The starting design was an antibody Fv modelled against a MafI family immunity protein from Gottfriedia. All structures and outcomes here are computed, and no affinity was measured.

Target sequence: MNLNSQIKNIVEGMSELSKNDIQAINELLVHDEWGVALEHLCASLIEDNINISNEQFIEIRNIGEKMKMESSLWEELNYFIR

Starting design: VH: EVQLVESGGGLVQPKGSLKLSCAASGFTFRYAFMNWVRQAPGKGLEWVARISISVFNYVTYYADSVKDRFTISRDDSQSMLYLQMNNLKTEDTAMYYCVRIFFNYWGQGTSVTVSS VL: DIQMTQSPASLSASVGETVTITCRASGNIKNYLAWFQQKQGKSPQLLVYNANYLADGVPSRFSGSGSGTQYSLKINSLQPEDFGSYYCQHVYSYPYTFGGGTKLEIK

The predicted pose of the binder on its target:
Amino acid sequence: MNLNSQIKNIVEGMSELSKNDIQAINELLVHDEWGVALEHLCASLIEDNINISNEQFIEIRNIGEKMKMESSLWEELNYFIR
Amino acid sequence: EVQLVESGGGLVQPKGSLKLSCAASGFTFRYAFMNWVRQAPGKGLEWVARISISVFNYVTYYADSVKDRFTISRDDSQSMLYLQMNNLKTEDTAMYYCVRIFFNYWGQGTSVTVSS
Amino acid sequence: DIQMTQSPASLSASVGETVTITCRASGNIKNYLAWFQQKQGKSPQLLVYNANYLADGVPSRFSGSGSGTQYSLKINSLQPEDFGSYYCQHVYSYPYTFGGGTKLEIK
Repeated sequence: MNLNSQIKNIVEGMSELSKNDIQAINELLVHDEWGVALEHLCASLIEDNINISNEQFIEIRNIGEKMKMESSLWEELNYFIR
Repeated sequence: EVQLVESGGGLVQPKGSLKLSCAASGFTFRYAFMNWVRQAPGKGLEWVARISISVFNYVTYYADSVKDRFTISRDDSQSMLYLQMNNLKTEDTAMYYCVRIFFNYWGQGTSVTVSS
Repeated sequence: DIQMTQSPASLSASVGETVTITCRASGNIKNYLAWFQQKQGKSPQLLVYNANYLADGVPSRFSGSGSGTQYSLKINSLQPEDFGSYYCQHVYSYPYTFGGGTKLEIK
């Protein structure tokens, strides 16, 4: 599964994300802005205090690592794992 | 590693102003929501303010006790967090801490004394 | 605004004892609750997040529990380095209020 589809699937599995955030992330994905889409996802989880599974965290981390993004983007999400 | 270093505290008269700074290093500052927390001498912790990141247009939140007197701001290019404190009161006397996201990293604090 | 009522305000205990500190929220905070330790003259340090998850480097003798409006921090087999002040905080909604603190002193 490519990075675009991986991010899309993660977002679809997160029912607590706001409609506006889902729309913003999907718009970024349509324009192939995968890094910005992942940044928006991580920021939305933090702003709205949305808990994630350990599997979801690992998936976000793996995507960020494949894109060689700074680990501080997802490191704080460890505090959202339930 | 992660470091948060506050500065700009000092002695100030009531109704005066002071601007606190926090220099951040060891992480990508532009990804981090930031907070100020204070502690009056011999007292407990009080959350003061929080600032979001560019994704949310740097929206800010304040405790009622400081609203309209304090302004939290940030400079992502310099990795700096600020707290502009206006119309200071004696009850604003406290140690002020710069705090990252989930309160998992705290600076050493900078002391503010508001006294005549 | 959600208020945090922390008890006891102070507690004396001996090394090796087990102590429990409690926090009650004025509304359901859905486990968005953190615990902090502050040693004399130092900055606070995160112990527990999301009610029952230990922060990195925190000894397993610390544990958090609770749900809804009632939360507890338990410290098993107290060590000399555990004496100091403890605070709970909710991060469920603004403002992110702290409990009043518990000073844990050596008996």

Binder residues are marked HC (heavy chain) or LC (light chain) and numbered sequentially along each chain. Unmarked residues belong to the target.

The heavy chain lay across two helical stretches. Along the first, HC Arg30 and HC Tyr31 met Glu39, while HC Phe33, HC Val55 and HC Phe56 covered the surface from His40 to Glu47. Along the second, HC Arg100 formed a salt bridge with Glu76, and HC Phe102 rested on Tyr79 and Phe80. The light chain reached the Asn49 loop and the end of the target, from Tyr79 to Arg82.

## Design 1: HC Y31I/F102M and LC Y53W

HC Tyr31 in CDR-H1 had hydrogen-bonded to Glu39 and packed against it and Leu73. HC Phe102 in CDR-H3 had touched Tyr79 and Phe80, and LC Tyr53 in CDR-L2 had touched Arg82.

The predicted loss was large, and the starting design remained the running best. The complex could not be modelled reliably. Isoleucine lacks tyrosine's hydroxyl and flat ring, which may have mattered, but no single swap could be blamed.

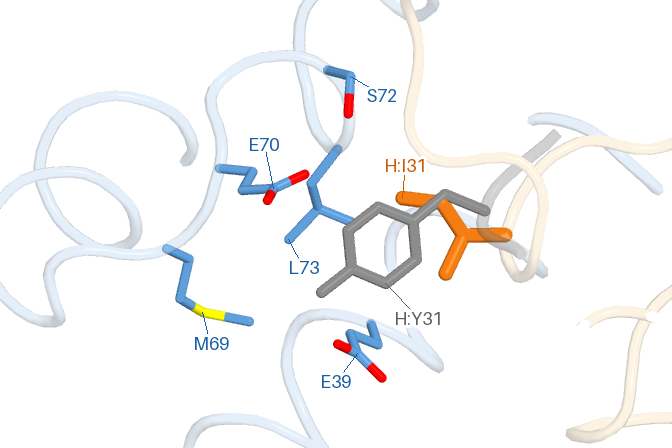
HC Y31I near Glu39 and Leu73, with the old side chain gray, the new one orange and target residues blue. Throughout, dashed lines are the polar contacts of just the one model drawn; only those that persist from model to model count as bonds in the text.

## Design 2: LC S93N

LC Ser93 in CDR-L3 had made no lasting contact with the target.

Predicted binding was essentially unchanged, and the swap was dropped. Asparagine also stayed clear of the target, so its amide probably had nothing to offer. Elsewhere, HC Ile101 lost its packing against Ile46.

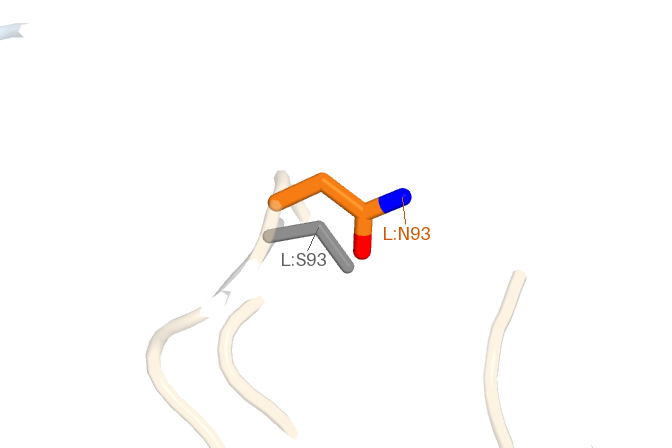
LC S93N, with no target residue near enough to draw.

## Design 3: HC F56L

HC Phe56 in CDR-H2 had lain against Ala43, Ser44 and Glu47.

This design outperformed the start in silico and became the running best. Leucine kept Ala43 and Glu47 and exchanged Ser44 for His40. A smaller, branched side chain may fit this helix face better than a rigid ring. HC Asn104 also gained a hydrogen bond to Tyr79, while HC Val55 lost its packing on Ala43 and LC Tyr53 loosened from Arg82.

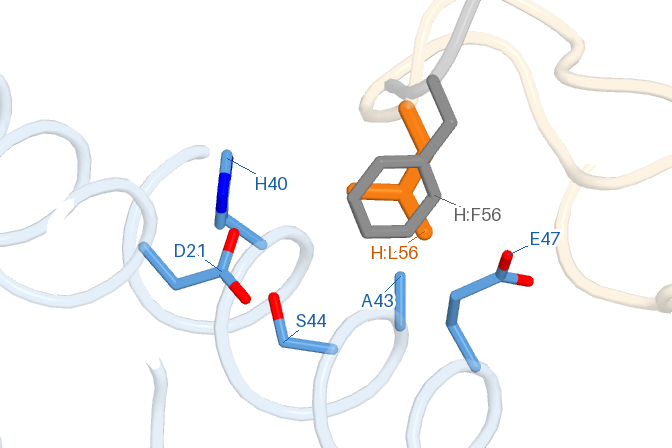
HC F56L beside His40, Ala43, Ser44 and Glu47.

## Design 4: LC Y53R

LC Tyr53 now only grazed Ile81 and Arg82.

The design scored level with the running best and was set aside. Arginine hydrogen-bonded to the Ile81 backbone, but such a bond at the rim probably gains little over one to water. HC Leu56 also lost its contact with His40.

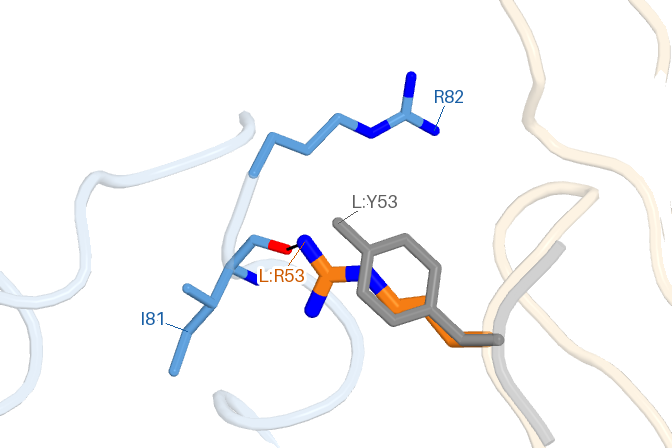
LC Y53R beside Ile81 and Arg82.

## Design 5: HC Y31R/F33P and LC Y92V

HC Tyr31 had hydrogen-bonded to Glu39 and packed against it, Ser72 and Leu73. Its CDR-H1 neighbor HC Phe33 had covered Ala43, Ile46 and Glu47, while LC Tyr92 in CDR-L3 had just brushed Asn49.

The swaps were predicted to destabilize the complex severely and were discarded. No dependable binding arrangement emerged. Removing two aromatic contacts from one loop, and constraining its backbone with proline, was a plausible cause.

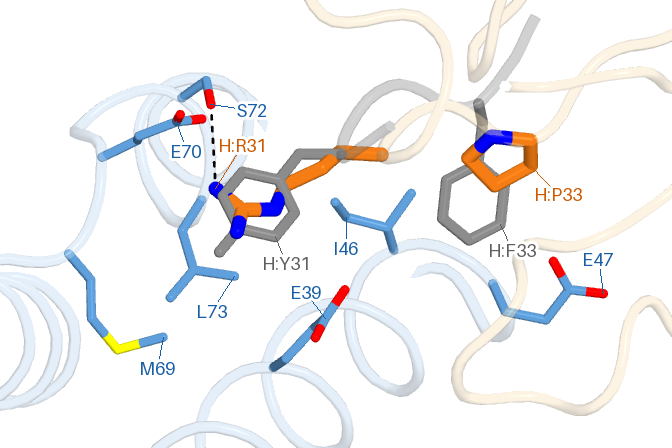
HC Y31R/F33P with Glu39, Ile46, Glu47 and Leu73.

## Design 6: HC T28M

HC Thr28 in CDR-H1 had packed against Glu70 and hydrogen-bonded to it, and its backbone had bonded to Ser72.

There was no clear predicted gain or loss, so threonine stayed. Methionine still lay against Glu70 but made neither hydrogen bond, which suggested that these peripheral bonds contributed little.

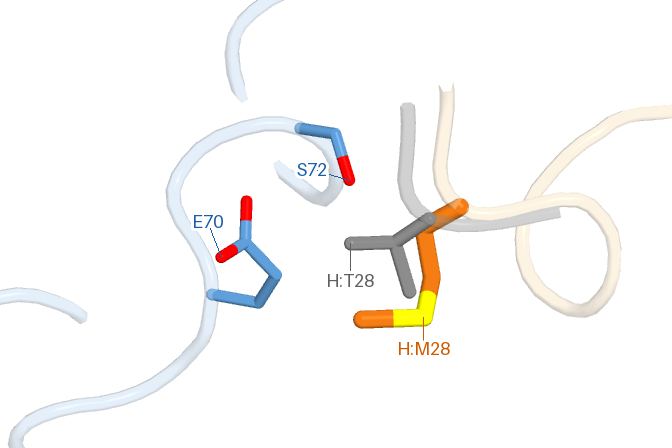
HC T28M beside Glu70 and Ser72.

## Design 7: LC Y92G

The large ring of LC Tyr92 had made only slight contact with Asn49.

Predicted binding was improved, making this the running best. Glycine likewise only brushed Asn49, and HC Asn104 lost its hydrogen bond to Glu76, so the contacts did not explain the gain. Added freedom in the CDR-L3 backbone was one possibility.

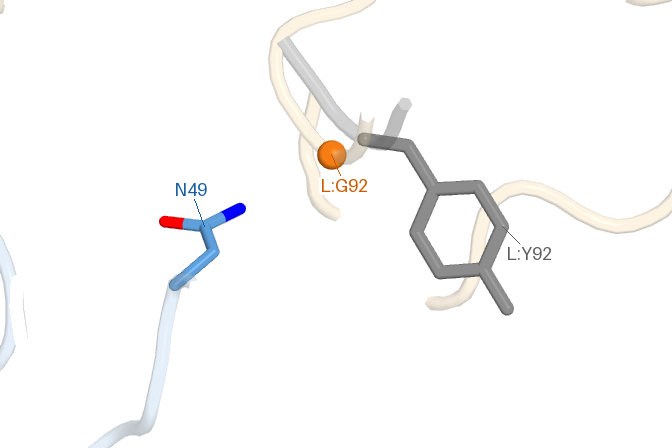
LC Y92G near Asn49.

## Design 8: LC Y53R/V91L/Y94P

LC Tyr53 had grazed Ile81 and Arg82. In CDR-L3, LC Val91 had made a backbone hydrogen bond to Asn49, and LC Tyr94 had lacked a stable contact.

The design scored above the running best, and all three swaps were carried forward. Arginine again bonded to the Ile81 backbone, leucine only skimmed Asn49, and proline stayed off the target. Since LC Y53R had been neutral in design 4, the CDR-L3 pair was the likelier source, perhaps through loop shape.

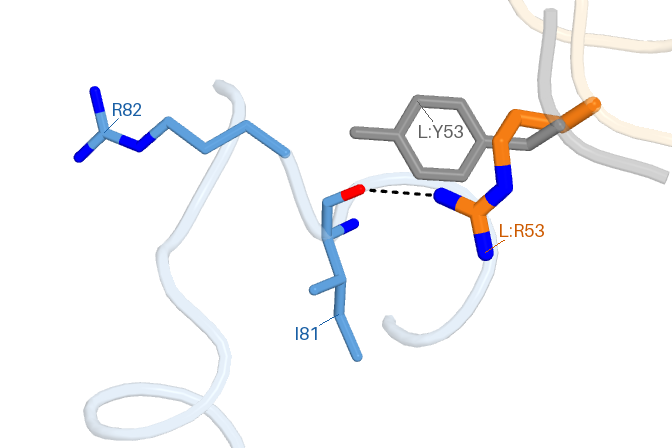
LC Y53R with Ile81 and Arg82.

## Design 9: HC F102A and LC L91E/G92L

HC Phe102 had packed against Ile46, Glu76, Tyr79 and Phe80. LC Leu91 and LC Gly92 had each lightly touched Asn49.

Predicted binding stayed about the same, and the running best stood. Of the ring's partners, alanine kept only Tyr79, while both new LC residues made backbone hydrogen bonds to Asn49. Either the ring mattered less than its contacts implied, or the LC swaps compensated.

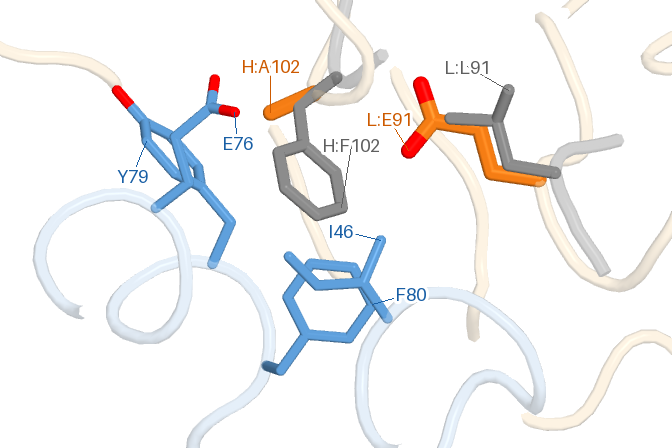
HC F102A and LC L91E, with Ile46, Glu76, Tyr79 and Phe80.

## Design 10: LC S93N

LC Ser93, now between glycine and proline, still had no regular partner on the target.

The design matched the running best in silico and was not kept. Asparagine came just within reach of Asn49, and LC Tyr32 gained packing against Arg82. Both contacts were apparently too marginal to matter.

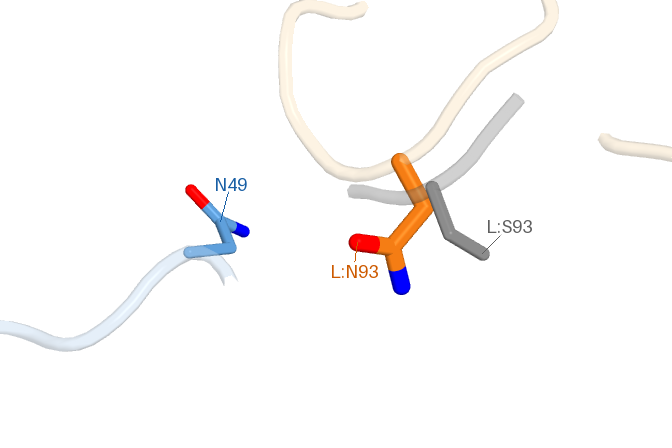
LC S93N near Asn49.

## Design 11: LC R53Y

This swap restored the original tyrosine in place of LC Arg53, which had hydrogen-bonded to the Ile81 backbone.

Predicted binding was effectively unchanged, and arginine was retained. Tyrosine made no persistent contact, so the bond appeared dispensable. The reversion also placed the gain of design 8 with LC V91L/Y94P, without separating the two.

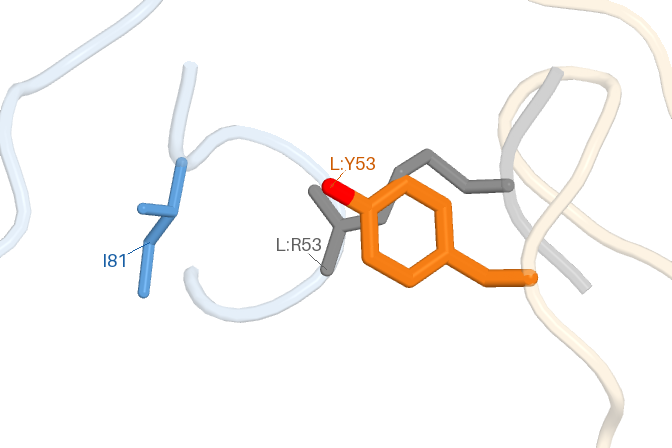
LC R53Y beside Ile81.

## Design 12: HC I53V/F102P and LC G92Y

HC Ile53 in CDR-H2 had rested on Ala43, and HC Phe102 on Ile46, Glu76, Tyr79 and Phe80. LC Gly92 had grazed Asn49.

The design scored on a par with the running best, which was kept. Valine hardly reached Ala43, proline held Glu76 and Tyr79, and the tyrosine backbone bonded to Asn49. The HC Phe102 ring again seemed replaceable, and the advantage of LC Gly92 may depend on its surroundings, though opposing effects could have cancelled.

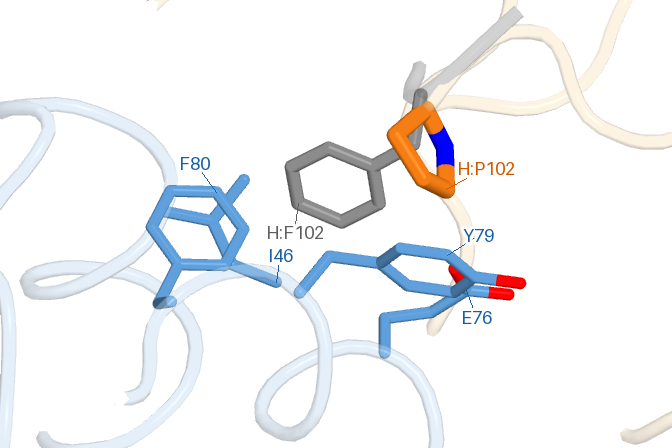
HC F102P with Ile46, Glu76, Tyr79 and Phe80.

## Design 13: HC I101G/N104A and LC S93N

In CDR-H3, HC Ile101 had packed against Ile46, and HC Asn104 had both touched and hydrogen-bonded to Tyr79. LC Ser93 had stood clear of the target.

The result was a predicted gain and a new running best. Yet the new residues made only faint contacts: glycine with Glu76, alanine with Tyr79 and asparagine with Asn49. HC Thr28 gained hydrogen bonds to Glu70 while losing one to Ser72, and HC Tyr61 gained packing on Glu47. HC Tyr31 lost its bond to Glu39, and HC Arg50 lost a salt bridge to Glu47.

LC S93N alone had been neutral on the same background, which pointed to the HC pair. A slimmer CDR-H3 may have let the heavy chain settle differently.

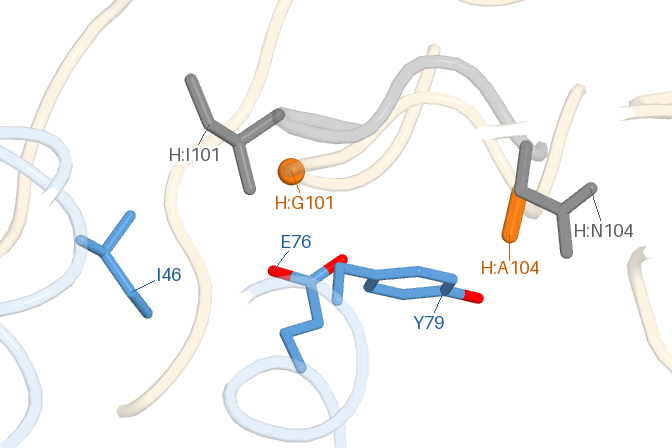
HC I101G/N104A near Ile46, Glu76 and Tyr79.

## Design 14: HC Y31L/R50Y and LC Y49V

HC Tyr31 had packed against Glu39, Glu70 and Leu73, and HC Arg50 in CDR-H2 had brushed Ile46. The framework residue LC Tyr49 had lain against Tyr79.

The design underperformed by a wide margin in silico and was rejected. It gave no trustworthy model of the complex. Like designs 1 and 5, it lacked HC Tyr31, whose hydroxyl bond was already absent in the running best, so the ring may be what counts. Losing the LC Tyr49 ring or introducing HC Tyr50 could also have been responsible.

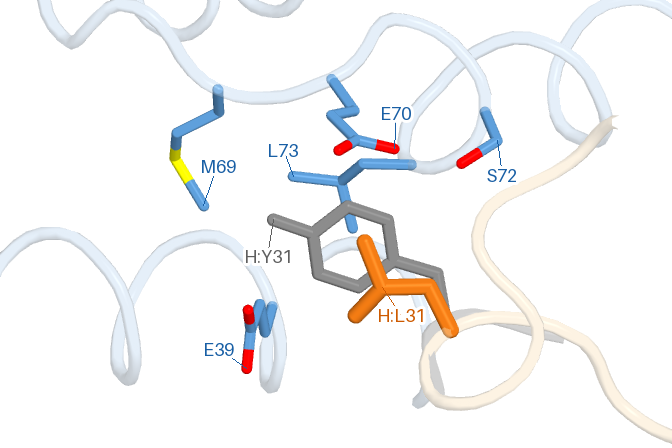
HC Y31L among Glu39, Glu70 and Leu73.

## Design 15: HC G101S

HC Gly101 had only skimmed Glu76.

Predicted binding was reduced, so glycine stayed. Serine hydrogen-bonded to Glu76, and the bonds from HC Tyr31 to Glu39 and from HC Thr28 to Ser72 returned. However, HC Arg100 lost a salt bridge to Glu75, and HC Thr28 lost its bonds to Glu70. Even a small side chain here probably disturbed the seating of the loop, at a cost the added bonds did not repay.

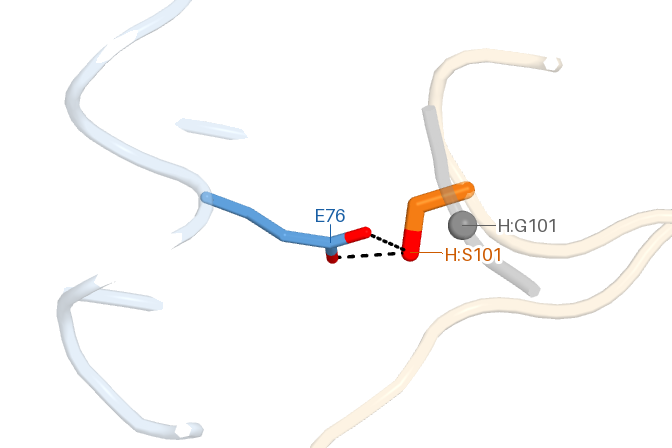
HC G101S beside Glu76.

## Design 16: HC S54A

HC Ser54 in CDR-H2 had no sustained contact with the target.

The swap was predicted neither to stabilize nor to destabilize the complex, and it was not adopted. Alanine made no lasting contact either, and the hydroxyl appeared unnecessary.

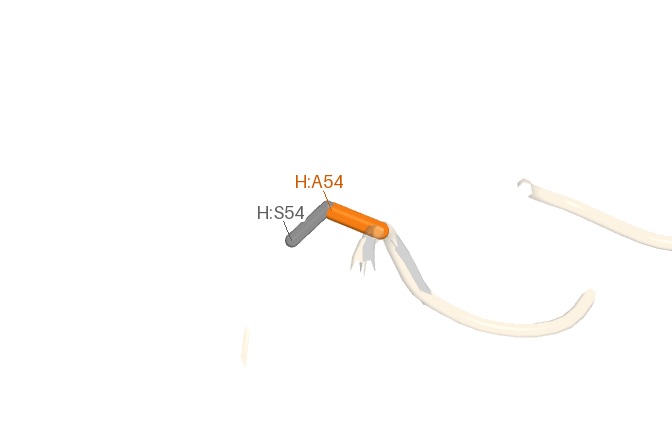
HC S54A, with no target residue within drawing range.

## Design 17: HC F102H and LC N50Q/R53L

HC Phe102 had packed against Glu76, Tyr79 and Phe80, with a backbone hydrogen bond to Glu76. In CDR-L2, LC Asn50 had bonded to the Tyr79 backbone and LC Arg53 to that of Ile81.

The design scored about even with the running best and did not replace it. The longer glutamine hydrogen-bonded to Asn51, Arg82 and the backbones of Tyr79 and Ile81. Histidine kept only Tyr79, leucine grazed Ile81, and HC Arg100 lost its salt bridge to Glu75. The new polar network may have merely offset these losses.

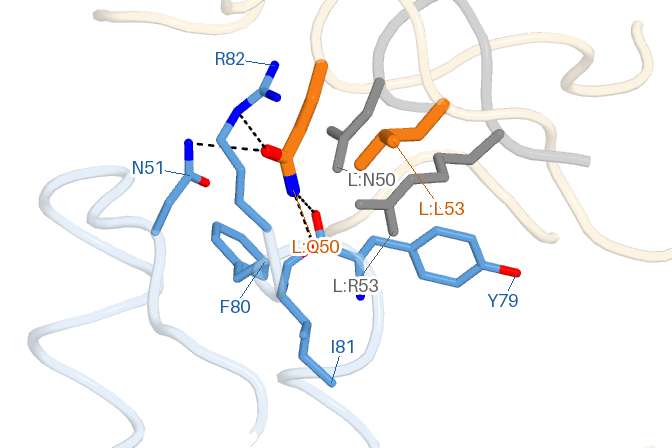
LC N50Q/R53L with Asn51, Tyr79, Ile81 and Arg82.

## The final design and the target's preferences

Design 13 was the overall best, carrying HC F56L/I101G/N104A and LC Y53R/V91L/Y92G/S93N/Y94P. It scored far above the start, with a confidently modelled interface.

Final design: VH: EVQLVESGGGLVQPKGSLKLSCAASGFTFRYAFMNWVRQAPGKGLEWVARISISVLNYVTYYADSVKDRFTISRDDSQSMLYLQMNNLKTEDTAMYYCVRGFFAYWGQGTSVTVSS VL: DIQMTQSPASLSASVGETVTITCRASGNIKNYLAWFQQKQGKSPQLLVYNANRLADGVPSRFSGSGSGTQYSLKINSLQPEDFGSYYCQHLGNPPYTFGGGTKLEIK

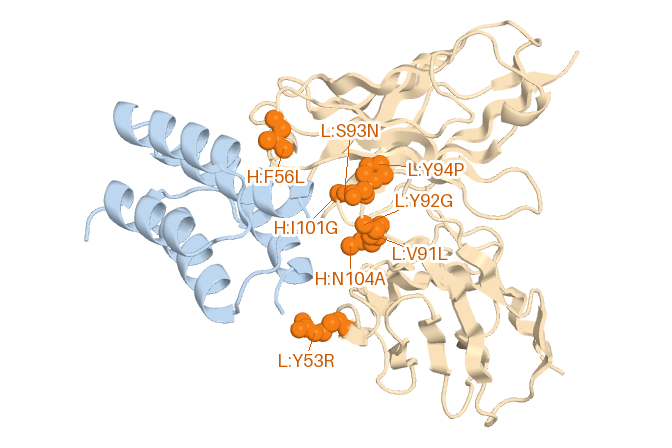
The final complex, with the target pale blue, the binder pale orange and side chains that differ from the start as orange spheres.

The predictions favored nonpolar cover for the Glu39 to Glu47 helix, supplied by HC Tyr31, HC Phe33, HC Ile53, HC Val55 and HC Leu56, with leucine preferred to phenylalanine at HC 56. Acidic side chains were met by HC Arg30 at Glu39, HC Tyr61 at Glu47 and HC Arg100 at Glu75 and Glu76, although these binder residues were never varied. HC Phe102 and LC Tyr49 flanked Tyr79, while LC Tyr32 and LC Gly92 held the Asn49 loop.

In CDR-H3, the predictions favored glycine over serine at HC 101, with alanine alongside at HC 104. In CDR-L3, they favored glycine at LC 92 when tested alone, and leucine with proline at LC 91 and LC 94. HC 28, HC 54, LC 53 and LC 93 tolerated the single swaps tried, and HC 102 accepted several residues in combination with other changes.

The swap to approach most cautiously was removal of HC Tyr31. Every design without it suffered a large predicted loss, though it was never changed alone. The predictions also gave little reason to add hydrogen bonds for their own sake, since the gains against this target seemed to come more from side-chain fit and loop shape.